# Recognizing a mixed polar and nonpolar site on Calcium-binding protein P

A protein surface that mingles acids, bases and aromatic rings poses an awkward chemical problem. A binder gains by covering nonpolar atoms, but each polar group it strips of water needs a new partner. Calcium-binding protein P from Bacteroidales, represented here by a sequence that may be a single domain, offered such a surface to a 114-residue nanobody. All binding effects and structures described here were predicted by computation, with no input from experiment.

Target sequence: MTIKQKIAIWSAGLLCSTFISCNETACPLNNTVMAQFNFYRMSEGGTEAIQLLDTLTVTAVGTDSVLINRDVSAQSIQIPLSYARPTDTLSLRYANDNGRVVYDTLIITKESYQQFEAPECPTVTFHQIKAIRSTHRYIDTVQIVNPNIDYNATENFKIVFYTTE

Starting nanobody: QVQLVESGGGLVQAGGSLRLSCAASGSIFDYQNVGWYRQAPGKQRELVAAITIMGRLKYADSVKGRFTLSRDNAKNTVYLQMNSLKPEDTAVYYCNVRRRDSYWGQGTQVTVSS

This is the structural model for those sequences.
Amino acid sequence: MTIKQKIAIWSAGLLCSTFISCNETACPLNNTVMAQFNFYRMSEGGTEAIQLLDTLTVTAVGTDSVLINRDVSAQSIQIPLSYARPTDTLSLRYANDNGRVVYDTLIITKESYQQFEAPECPTVTFHQIKAIRSTHRYIDTVQIVNPNIDYNATENFKIVFYTTE
Amino acid sequence: QVQLVESGGGLVQAGGSLRLSCAASGSIFDYQNVGWYRQAPGKQRELVAAITIMGRLKYADSVKGRFTLSRDNAKNTVYLQMNSLKPEDTAVYYCNVRRRDSYWGQGTQVTVSS
């Protein structure tokens, strides 16, 4: 073997190594996206992030799936939205230590679409939020901050709660 | 629409007691704030005491320890027990219930003489 043949073999091996290390077709580890809801109250300077004083349970109405079970001091929730239904209806149950229970309903209207990443990867369902409304027993207002429910882990919804302190 | 009727106001000497009542025409169980405000002549209306939908009580600092708010949901009635009254407590007292909109009573006069 000549020195030129050894150099050529080393150069070819290095090129193959760089191409082999390109697993650019790796699929996302988590292909489920969640709607992010953050919790606030009104204060003198605008809205202020809070933790709930009451225990929160969130249920998907119609399926009776418990999505959040008795979360204590919740300051946010992440909720998977339906792939099939254009409207998600969520029951929010607030409970205190004295056995008082209050319910609110969230109603979310969206368009769902498949996001294609690569031929060898499963598709991911994203959502475009069209509207949100609620009852107002514990909830003051609900605001859409980012209507795109996708891989970007950003605040999608702001829930402003009533509080007297 | 809820109608509120206050009663129990009047003239009392300093150190005395009064009990205000607010009778509602319908259920107030689902209202997020139920309570009392007051307005003295030339001043803005201010919170005296309120109870939230979850049963949390709030009092103005000026009345803590002297006034007690209570609620009878079966009678759709809110009470304000006012003890150790001072001339500074002289005002028109208004019942209030709030959901999205606020509903107010006509007010009841409380006058505390020296």
């Amino acid at each position: 073997m000549t020195i030129k043949q050894k150099i050529a073999i080393w150069s070819a091996g290095l090129l193959c190594s760089t191409f082999i290390s390109c697993n650019e077709t790796a699929c996302p580890l988590n292909n489920t996206v969640m709607a992010q809801f953050n919790f606030y109250r009104m204060s003198e300077g605008g809205t202020e992030a809070i933790q709930l004083l009451d225990t929160l349970t969130v249920t998907a109405v119609g399926t009776d799936s418990v999505l959040i079970n008795r979360d204590v001091s919740a300051q946010s929730i992440q909720i998977p939205l339906s792939y099939a239904r254009p409207t998600d209806t969520l029951s929010l149950r607030y409970a205190n230590d004295n056995g008082r229970v209050v319910y609110d309903t969230l109603i979310i209207t969206k368009e769902s679409y498949q996001q294609f990443e690569a031929p060898e990867c499963p598709t991911v369902t994203f959502h475009q939020i069209k509207a949100i409304r609620s009852t107002h027993r514990y909830i003051d207002t609900v605001q859409i901050v980012n209507p795109n429910i996708d891989y970007n882990a950003t605040e999608n919804f702001k829930i402003v709660f009533y509080t007297t302190e | 629409q809820v109608q509120l009727v206050e009663s129990g106001g009047g003239l009392v000497q300093a150190g005395g007691s009064l009990r205000l009542s607010c009778a509602a025409s319908g259920s107030i169980f689902d209202y997020q704030n139920v309570g009392w405000y007051r307005q003295a002549p030339g001043k803005q209306r201010e919170l005296v005491a309120a109870i939230t939908i979850m049963g949390r009580l709030k009092y103005a600092d000026s009345v803590k320890g002297r006034f007690t708010l209570s609620r009878d949901n079966a009678k759709n009635t809110v009470y304000l027990q006012m003890n150790s009254l001072k001339p500074e407590d002289t005002a028109v007292y208004y019942c209030n219930v709030r959901r999205r909109d606020s509903y107010w009573g006509q007010g009841t006069q409380v006058t505390v003489s020296s």

Residues are numbered sequentially along each chain, not by an antibody scheme. Both chains began with an Arg100, so its owner is always stated.

The site combined target strands bearing Tyr94, Ala95, Asn96, Arg100, Val102 and Asp140 with loops bearing Leu53, Asp54, His136 to Tyr138, and Tyr162 to Glu165. All three of the nanobody's binding loops, CDR1, CDR2 and CDR3, reached it. A script chose the edits, always in the binder, and each mutant was built from and compared with the template, the leading design at that moment.

## The CDR2 tip and the neighbouring loops

Met54→Trp, in CDR2, was predicted to bind far more weakly. The methionine had lain among the target's Asp54, Tyr94, Ala95, Asn96, Arg100, Val102 and Tyr138, while its backbone formed a hydrogen bond to Asn96. With tryptophan, the nanobody could not be placed reliably on the target. A slender, flexible thioether can follow the contours of a crowded surface, and a broad, rigid indole probably could not.

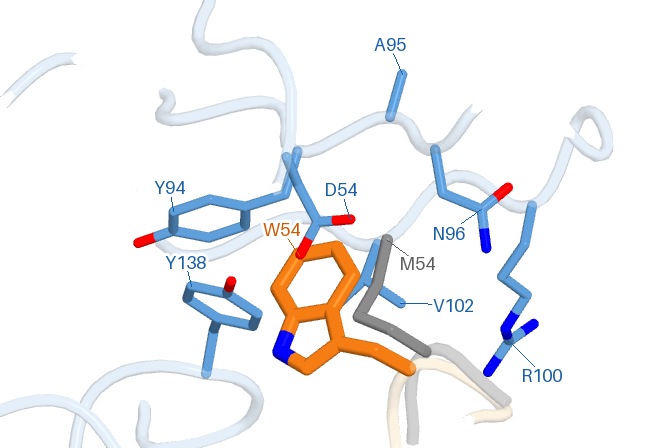
Met54→Trp laid onto the template's pose near target Tyr94, Asn96, Val102 and Tyr138, with the old side chain gray, the new one orange and target residues blue. The close-ups each come from a single predicted structure, whose polar contacts are dashed; the discussion ignores those that don't recur across predictions.

Asn33→Tyr/Arg100→Trp, in the binder's CDR1 and CDR3, also came out far weaker in predicted binding. Asn33 had made no consistent contact, whereas the binder's Arg100 had rested against target His136 and hydrogen-bonded to it. The mutant yielded no dependable model of the complex. Added bulk or the loss of the guanidinium group could have been responsible, and the two edits could not be separated.

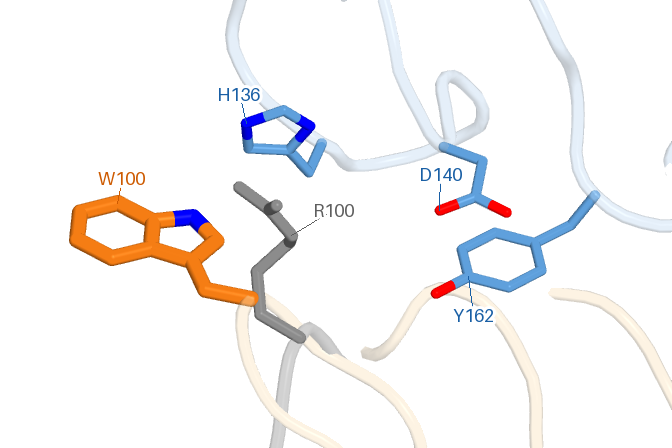
Binder Arg100→Trp with target His136, Asp140 and Tyr162.

For Gln32→Val/Ile53→Ser, predicted binding fell sharply. Gln32 in CDR1 had leaned on target Tyr162. Ile53 in CDR2 had covered target Val102 and Arg137, with a backbone hydrogen bond to the target's Arg100. The mutant's position on the target was uncertain. Both side chains had become shorter, and serine had traded hydrocarbon for a hydroxyl, so lost nonpolar contact was a plausible cause.

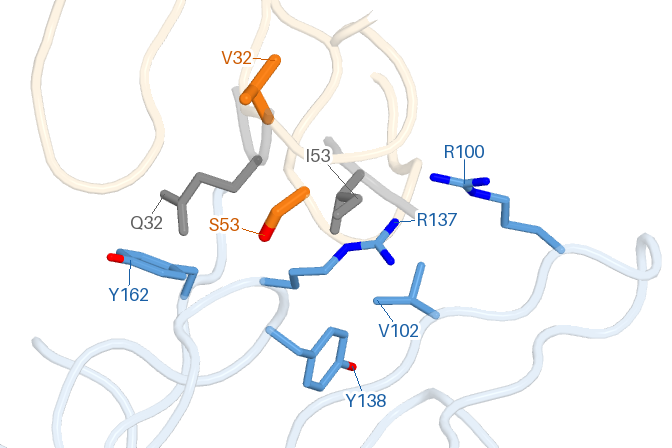
Ile53→Ser and Gln32→Val laid onto the template's pose near target Arg100, Val102, Arg137, Tyr138 and Tyr162.

The mutant carrying Asp30→Ile/Arg100→His was predicted to bind much more weakly. Asp30 in CDR1 had only grazed target Arg137, and the binder's Arg100 had supplied the hydrogen bond to His136. Again no trustworthy arrangement emerged. Histidine is shorter than arginine and usually neutral, while isoleucine removed a negative charge beside a target arginine; either might have mattered. The starting design remained the template.

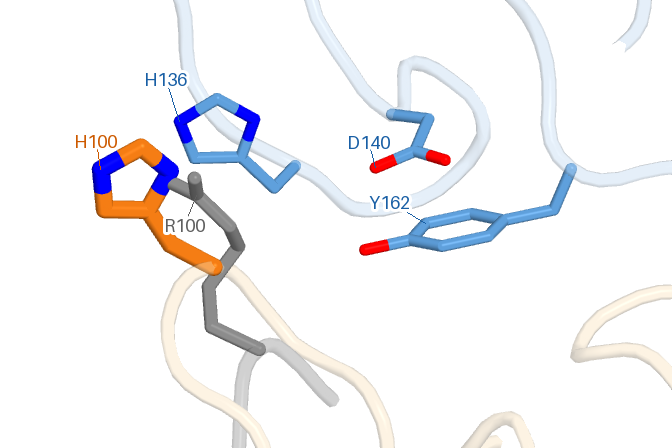
Binder Arg100→His with target His136, Asp140 and Tyr162.

## The margins of the interface

Gly55→Asp, in CDR2, was predicted to bind more tightly and became the template. Glycine had made no lasting contact, and the aspartate only brushed the target's Arg100. So light a contact explained little by itself, although a carboxylate near a guanidinium group can be favorable even without a well-formed salt bridge.

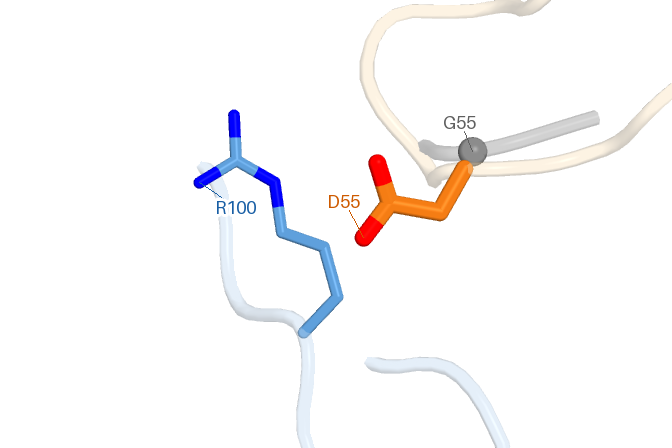
Gly55→Asp beside the target's Arg100.

Asn33→Leu, in CDR1, weakened predicted binding and was dropped. Where asparagine had stood clear, leucine just reached target Thr164. Elsewhere in the binder, Ile53 met target Tyr138, Arg56 hydrogen-bonded to the backbone of target Leu53, and Lys58 settled against Thr164, while Met54 drew away from the target's Arg100. That disturbance of Met54 may have counted, but the contacts gave no clear explanation.

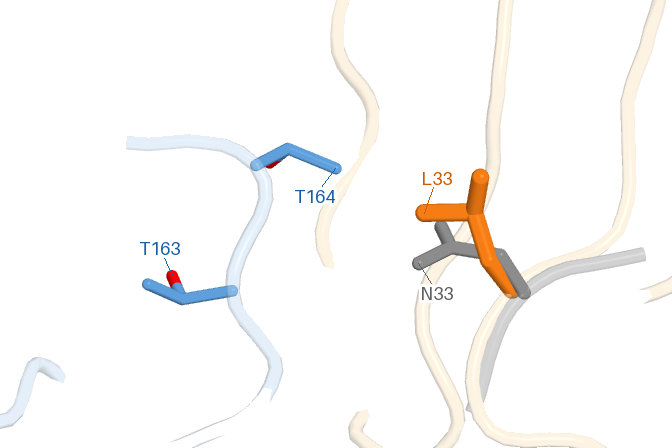
Asn33→Leu with target Thr163 and Thr164.

With Thr52→Ser/Arg98→Lys, predicted binding was essentially unchanged, and the template stood. Thr52 in CDR2 had skimmed target Thr164, and Arg98 in CDR3 had by then only a faint contact with target Tyr162. Neither replacement touched the target consistently. The edits preserved a hydroxyl and a positive charge at lightly engaged positions, which probably explained their small effect.

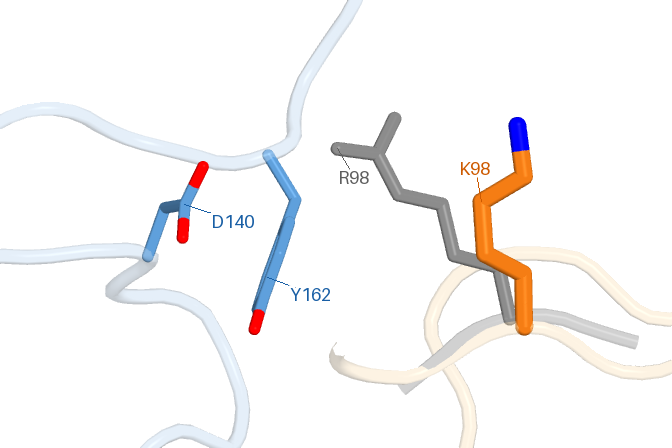
Arg98→Lys with target Asp140 and Tyr162.

## CDR3 and the His136 loop

Arg100→Met, in the binder's CDR3, was predicted to bind more weakly and was not kept. Methionine still lay against target His136 but lost the hydrogen bond. The same new contacts of binder Ile53, Arg56 and Lys58 seen with Asn33→Leu appeared, evidently without compensating. This single edit suggested that arginine's charged, hydrogen-bonding tip mattered, perhaps also because target Asp140 was nearby. That reading fitted the earlier tryptophan and histidine mutants too.

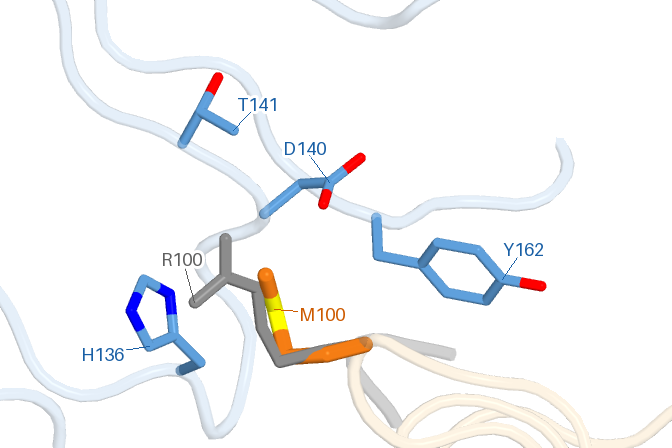
Binder Arg100→Met with target His136, Asp140, Thr141 and Tyr162.

Phe29→Ser/Arg99→Lys gave tighter predicted binding, and both edits entered the template. In CDR1, Phe29 had rested on the target's Arg100, whereas serine only skirted that residue and Arg137. In CDR3, Arg99 had hydrogen-bonded through its backbone to target Tyr162; lysine instead lay against Tyr162 and bonded to the backbone of His136.

The surroundings shifted as well. Binder Asn33 and Arg98 gained hydrogen bonds to the backbones of target Thr164 and Thr163, respectively, and Ile53 reached target Tyr138. The binder's Arg100 left His136, showing that this particular pairing was dispensable. The gain may have come from a general reseating of the loops, and neither edit could be credited alone.

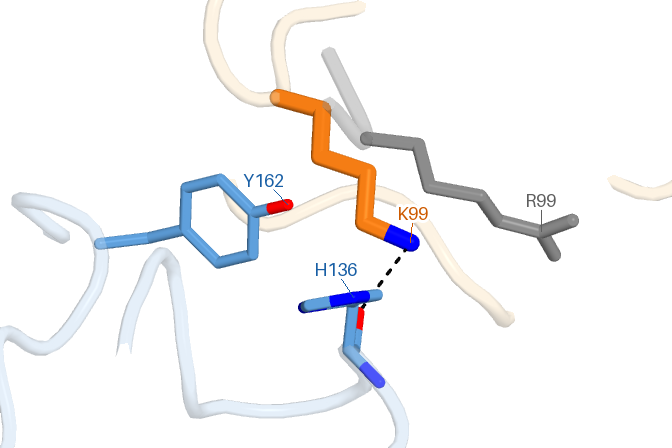
Arg99→Lys with target His136 and Tyr162.

## CDR2 and CDR1 around Tyr138

Ile53→Val/Arg56→Gly, both in CDR2, was predicted to bind far more weakly. Ile53 had spanned target Val102, Arg137 and Tyr138, its backbone bonded to the target's Arg100, and Arg56 had formed a salt bridge with target Asp54. No credible docking remained. Valine trimmed the nonpolar contact, while glycine removed the ion pair and probably loosened the loop, but their shares in the loss were unknown.

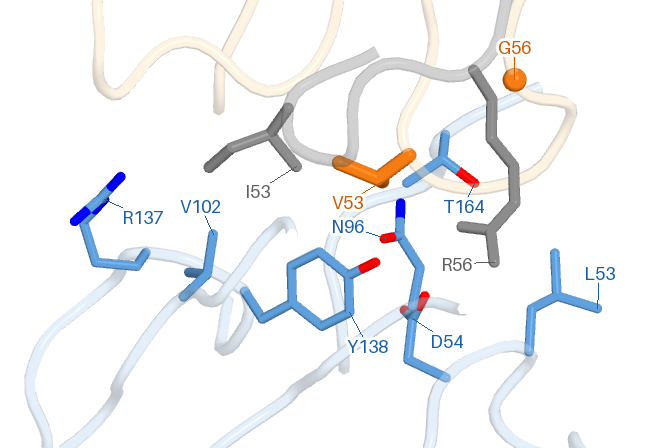
Ile53→Val and Arg56→Gly laid onto the template's pose near target Leu53, Asp54, Val102, Arg137 and Tyr138.

Gln32→Ile/Asn33→Leu, in CDR1, strengthened predicted binding, and the pair was carried forward. Gln32 had touched target Tyr162 and hydrogen-bonded to the backbone of Arg137; isoleucine gave up that bond and nestled against Tyr138, Tyr162 and Thr164. Leu33 replaced the asparagine's hydrogen bond to the Thr164 backbone with a glancing contact. Binder Lys58 now bonded to that backbone and Thr52 lay against the same threonine, while Met54 parted from Tyr138.

A hydrocarbon side chain between two tyrosines offered a reasonable explanation. Because Asn33→Leu alone had weakened predicted binding, Ile32 was the likelier contributor, though the template had changed in between and the isoleucine was never tried by itself.

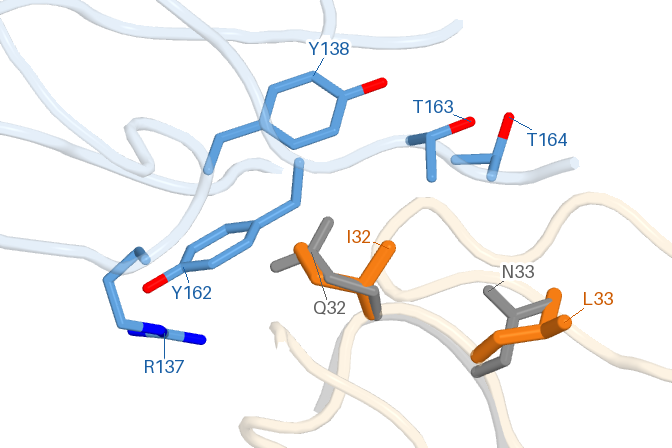
Gln32→Ile and Asn33→Leu with target Arg137, Tyr138, Tyr162, Thr163 and Thr164.

The CDR2 pair Ile53→Phe/Met54→Glu led to much weaker predicted binding. Phe53 retained contact with target Tyr138 but lost Val102 and the backbone hydrogen bond to the target's Arg100. Glu54 abandoned the methionine's place by Tyr94, Ala95 and Asn96 for target Leu52, Leu53 and Asp54. It hydrogen-bonded to the backbone there, but brought its carboxylate close to that of Asp54.

Binder Arg56 lost both its salt bridge to Asp54 and its bond to the Leu53 backbone. Binder Asp55 gained a hydrogen bond to Asn96 and a salt bridge to the target's Arg100, and framework Arg71 moved away from that like charge. These gains apparently could not offset a displaced loop and the meeting of two acids.

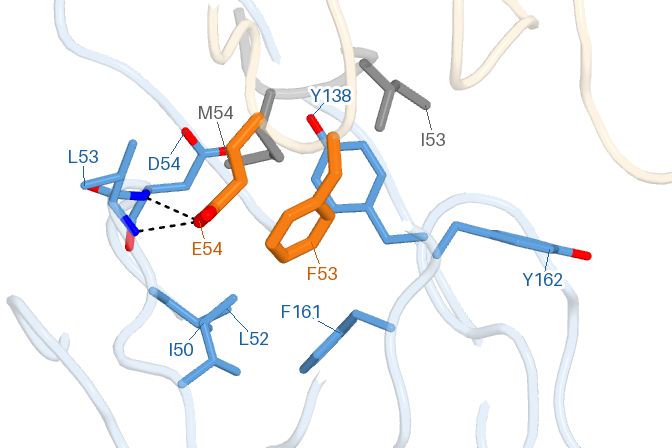
Met54→Glu and Ile53→Phe, with the old binder laid onto the new pose, near target Leu52, Leu53, Asp54 and Tyr138.

Met54→His/Arg98→Tyr, in CDR2 and CDR3, was predicted to bind far more weakly. The edits removed the methionine's broad contact with the target strands and the arginine that had hydrogen-bonded to the backbone of target Thr163. The complex could not be modelled with any assurance, so the altered contacts were unknown.

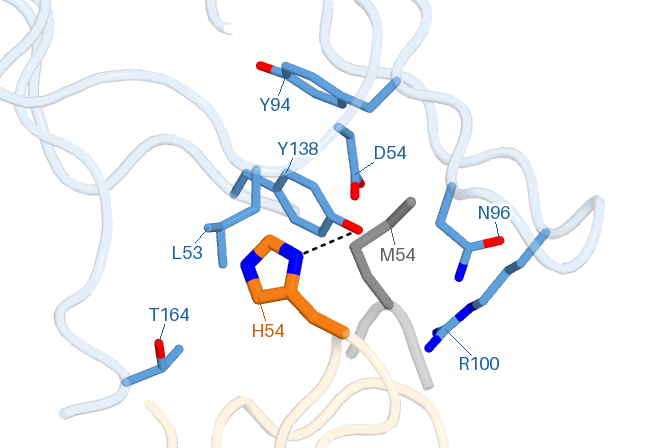
Met54→His, from the double mutant, with target Leu53, Asp54, Tyr94, Asn96, Arg100 and Tyr138.

Met54→His alone was predicted to bind more weakly, and methionine stayed. Histidine kept the backbone hydrogen bond to target Asn96, touched Leu53, and hydrogen-bonded to Asp54 and Tyr138, but it left Tyr94, Ala95, Arg100 and Val102. As in the glutamate mutant, binder Asp55 engaged target Asn96 and Arg100 while Arg56 lost its polar links to target Leu53 and Asp54. New hydrogen bonds thus seemed a poor exchange for the methionine's fit. The milder loss also implied that Arg98→Tyr had done additional harm in the preceding mutant.

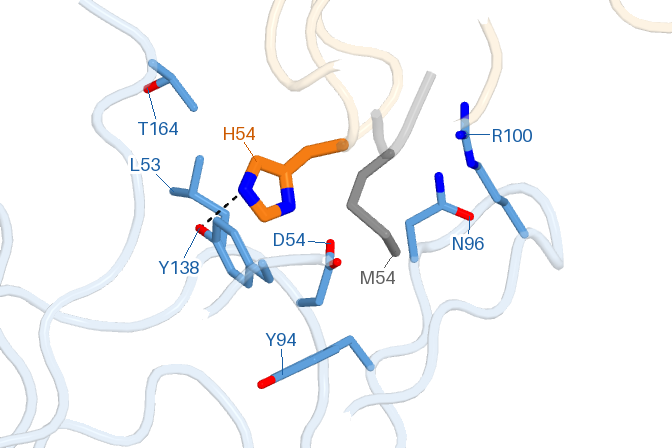
Met54→His, as a single edit, with target Leu53, Asp54, Tyr94, Asn96, Arg100 and Tyr138.

Asp30→Glu/Ile32→Phe, in CDR1, made little difference to predicted binding and was not adopted. Asp30 had by now formed a salt bridge with target Arg137, which the longer glutamate only grazed. Phe32 kept both target tyrosines and exchanged Thr164 for Thr163. Binder Met54 regained Tyr138 and Arg98 bonded to the Thr164 backbone, but Thr52 lost Thr164, Ile53 lost Tyr138, and Arg56 lost its bond to the Leu53 backbone. Gains and losses may simply have cancelled.

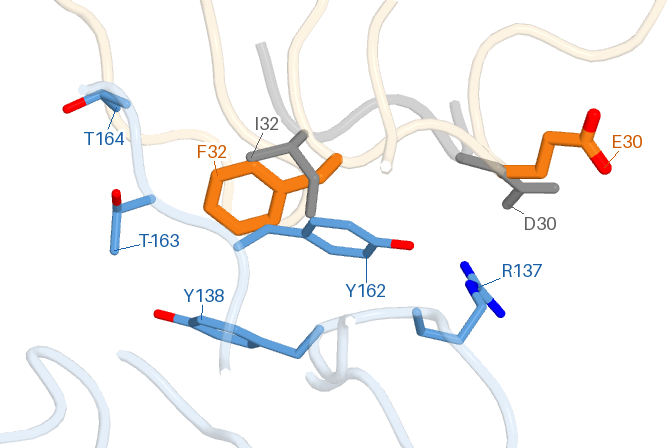
Ile32→Phe and Asp30→Glu with target Arg137, Tyr138, Tyr162, Thr163 and Thr164.

## The interface as a whole

The best design carried Phe29→Ser/Gln32→Ile/Asn33→Leu/Gly55→Asp/Arg99→Lys. It was predicted to bind far more tightly than the starting nanobody, with a confidently modelled interface.

Final nanobody: QVQLVESGGGLVQAGGSLRLSCAASGSISDYILVGWYRQAPGKQRELVAAITIMDRLKYADSVKGRFTLSRDNAKNTVYLQMNSLKPEDTAVYYCNVRKRDSYWGQGTQVTVSS

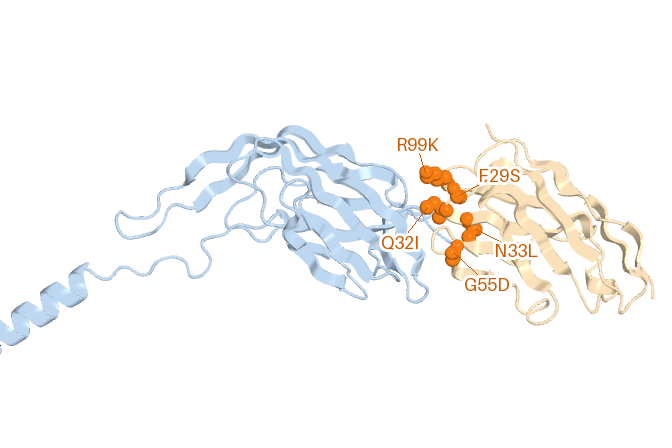
The final complex, with the target pale blue, the binder pale orange and the side chains that differ from the start as orange spheres.

The predictions favored a flexible, nonpolar methionine at binder position 54, lying against target Tyr94, Ala95, Asn96 and Val102. Beside it they favored Ile53 against target Val102 and Tyr138, Asp55 near the target's Arg100, and Arg56 paired with target Asp54, although positions 53 and 56 were only edited in pairs. In CDR1 they favored a hydrophobic residue at position 32 between target Tyr138 and Tyr162. The accompanying Ser29 and Leu33 had no demonstrated merit of their own, and Asp30 formed a salt bridge with target Arg137.

In CDR3 the predictions favored basic side chains: Arg98 and Lys99 reaching the target backbone at Thr163 and His136, and the binder's Arg100, which ended in a salt bridge with target Asp140. They argued against rings or an acid at position 54, against trimming the side chains at 53 and 56 together, and against losing the charge at binder position 100. Added contacts gave no predicted benefit when they came at the expense of Met54's fit.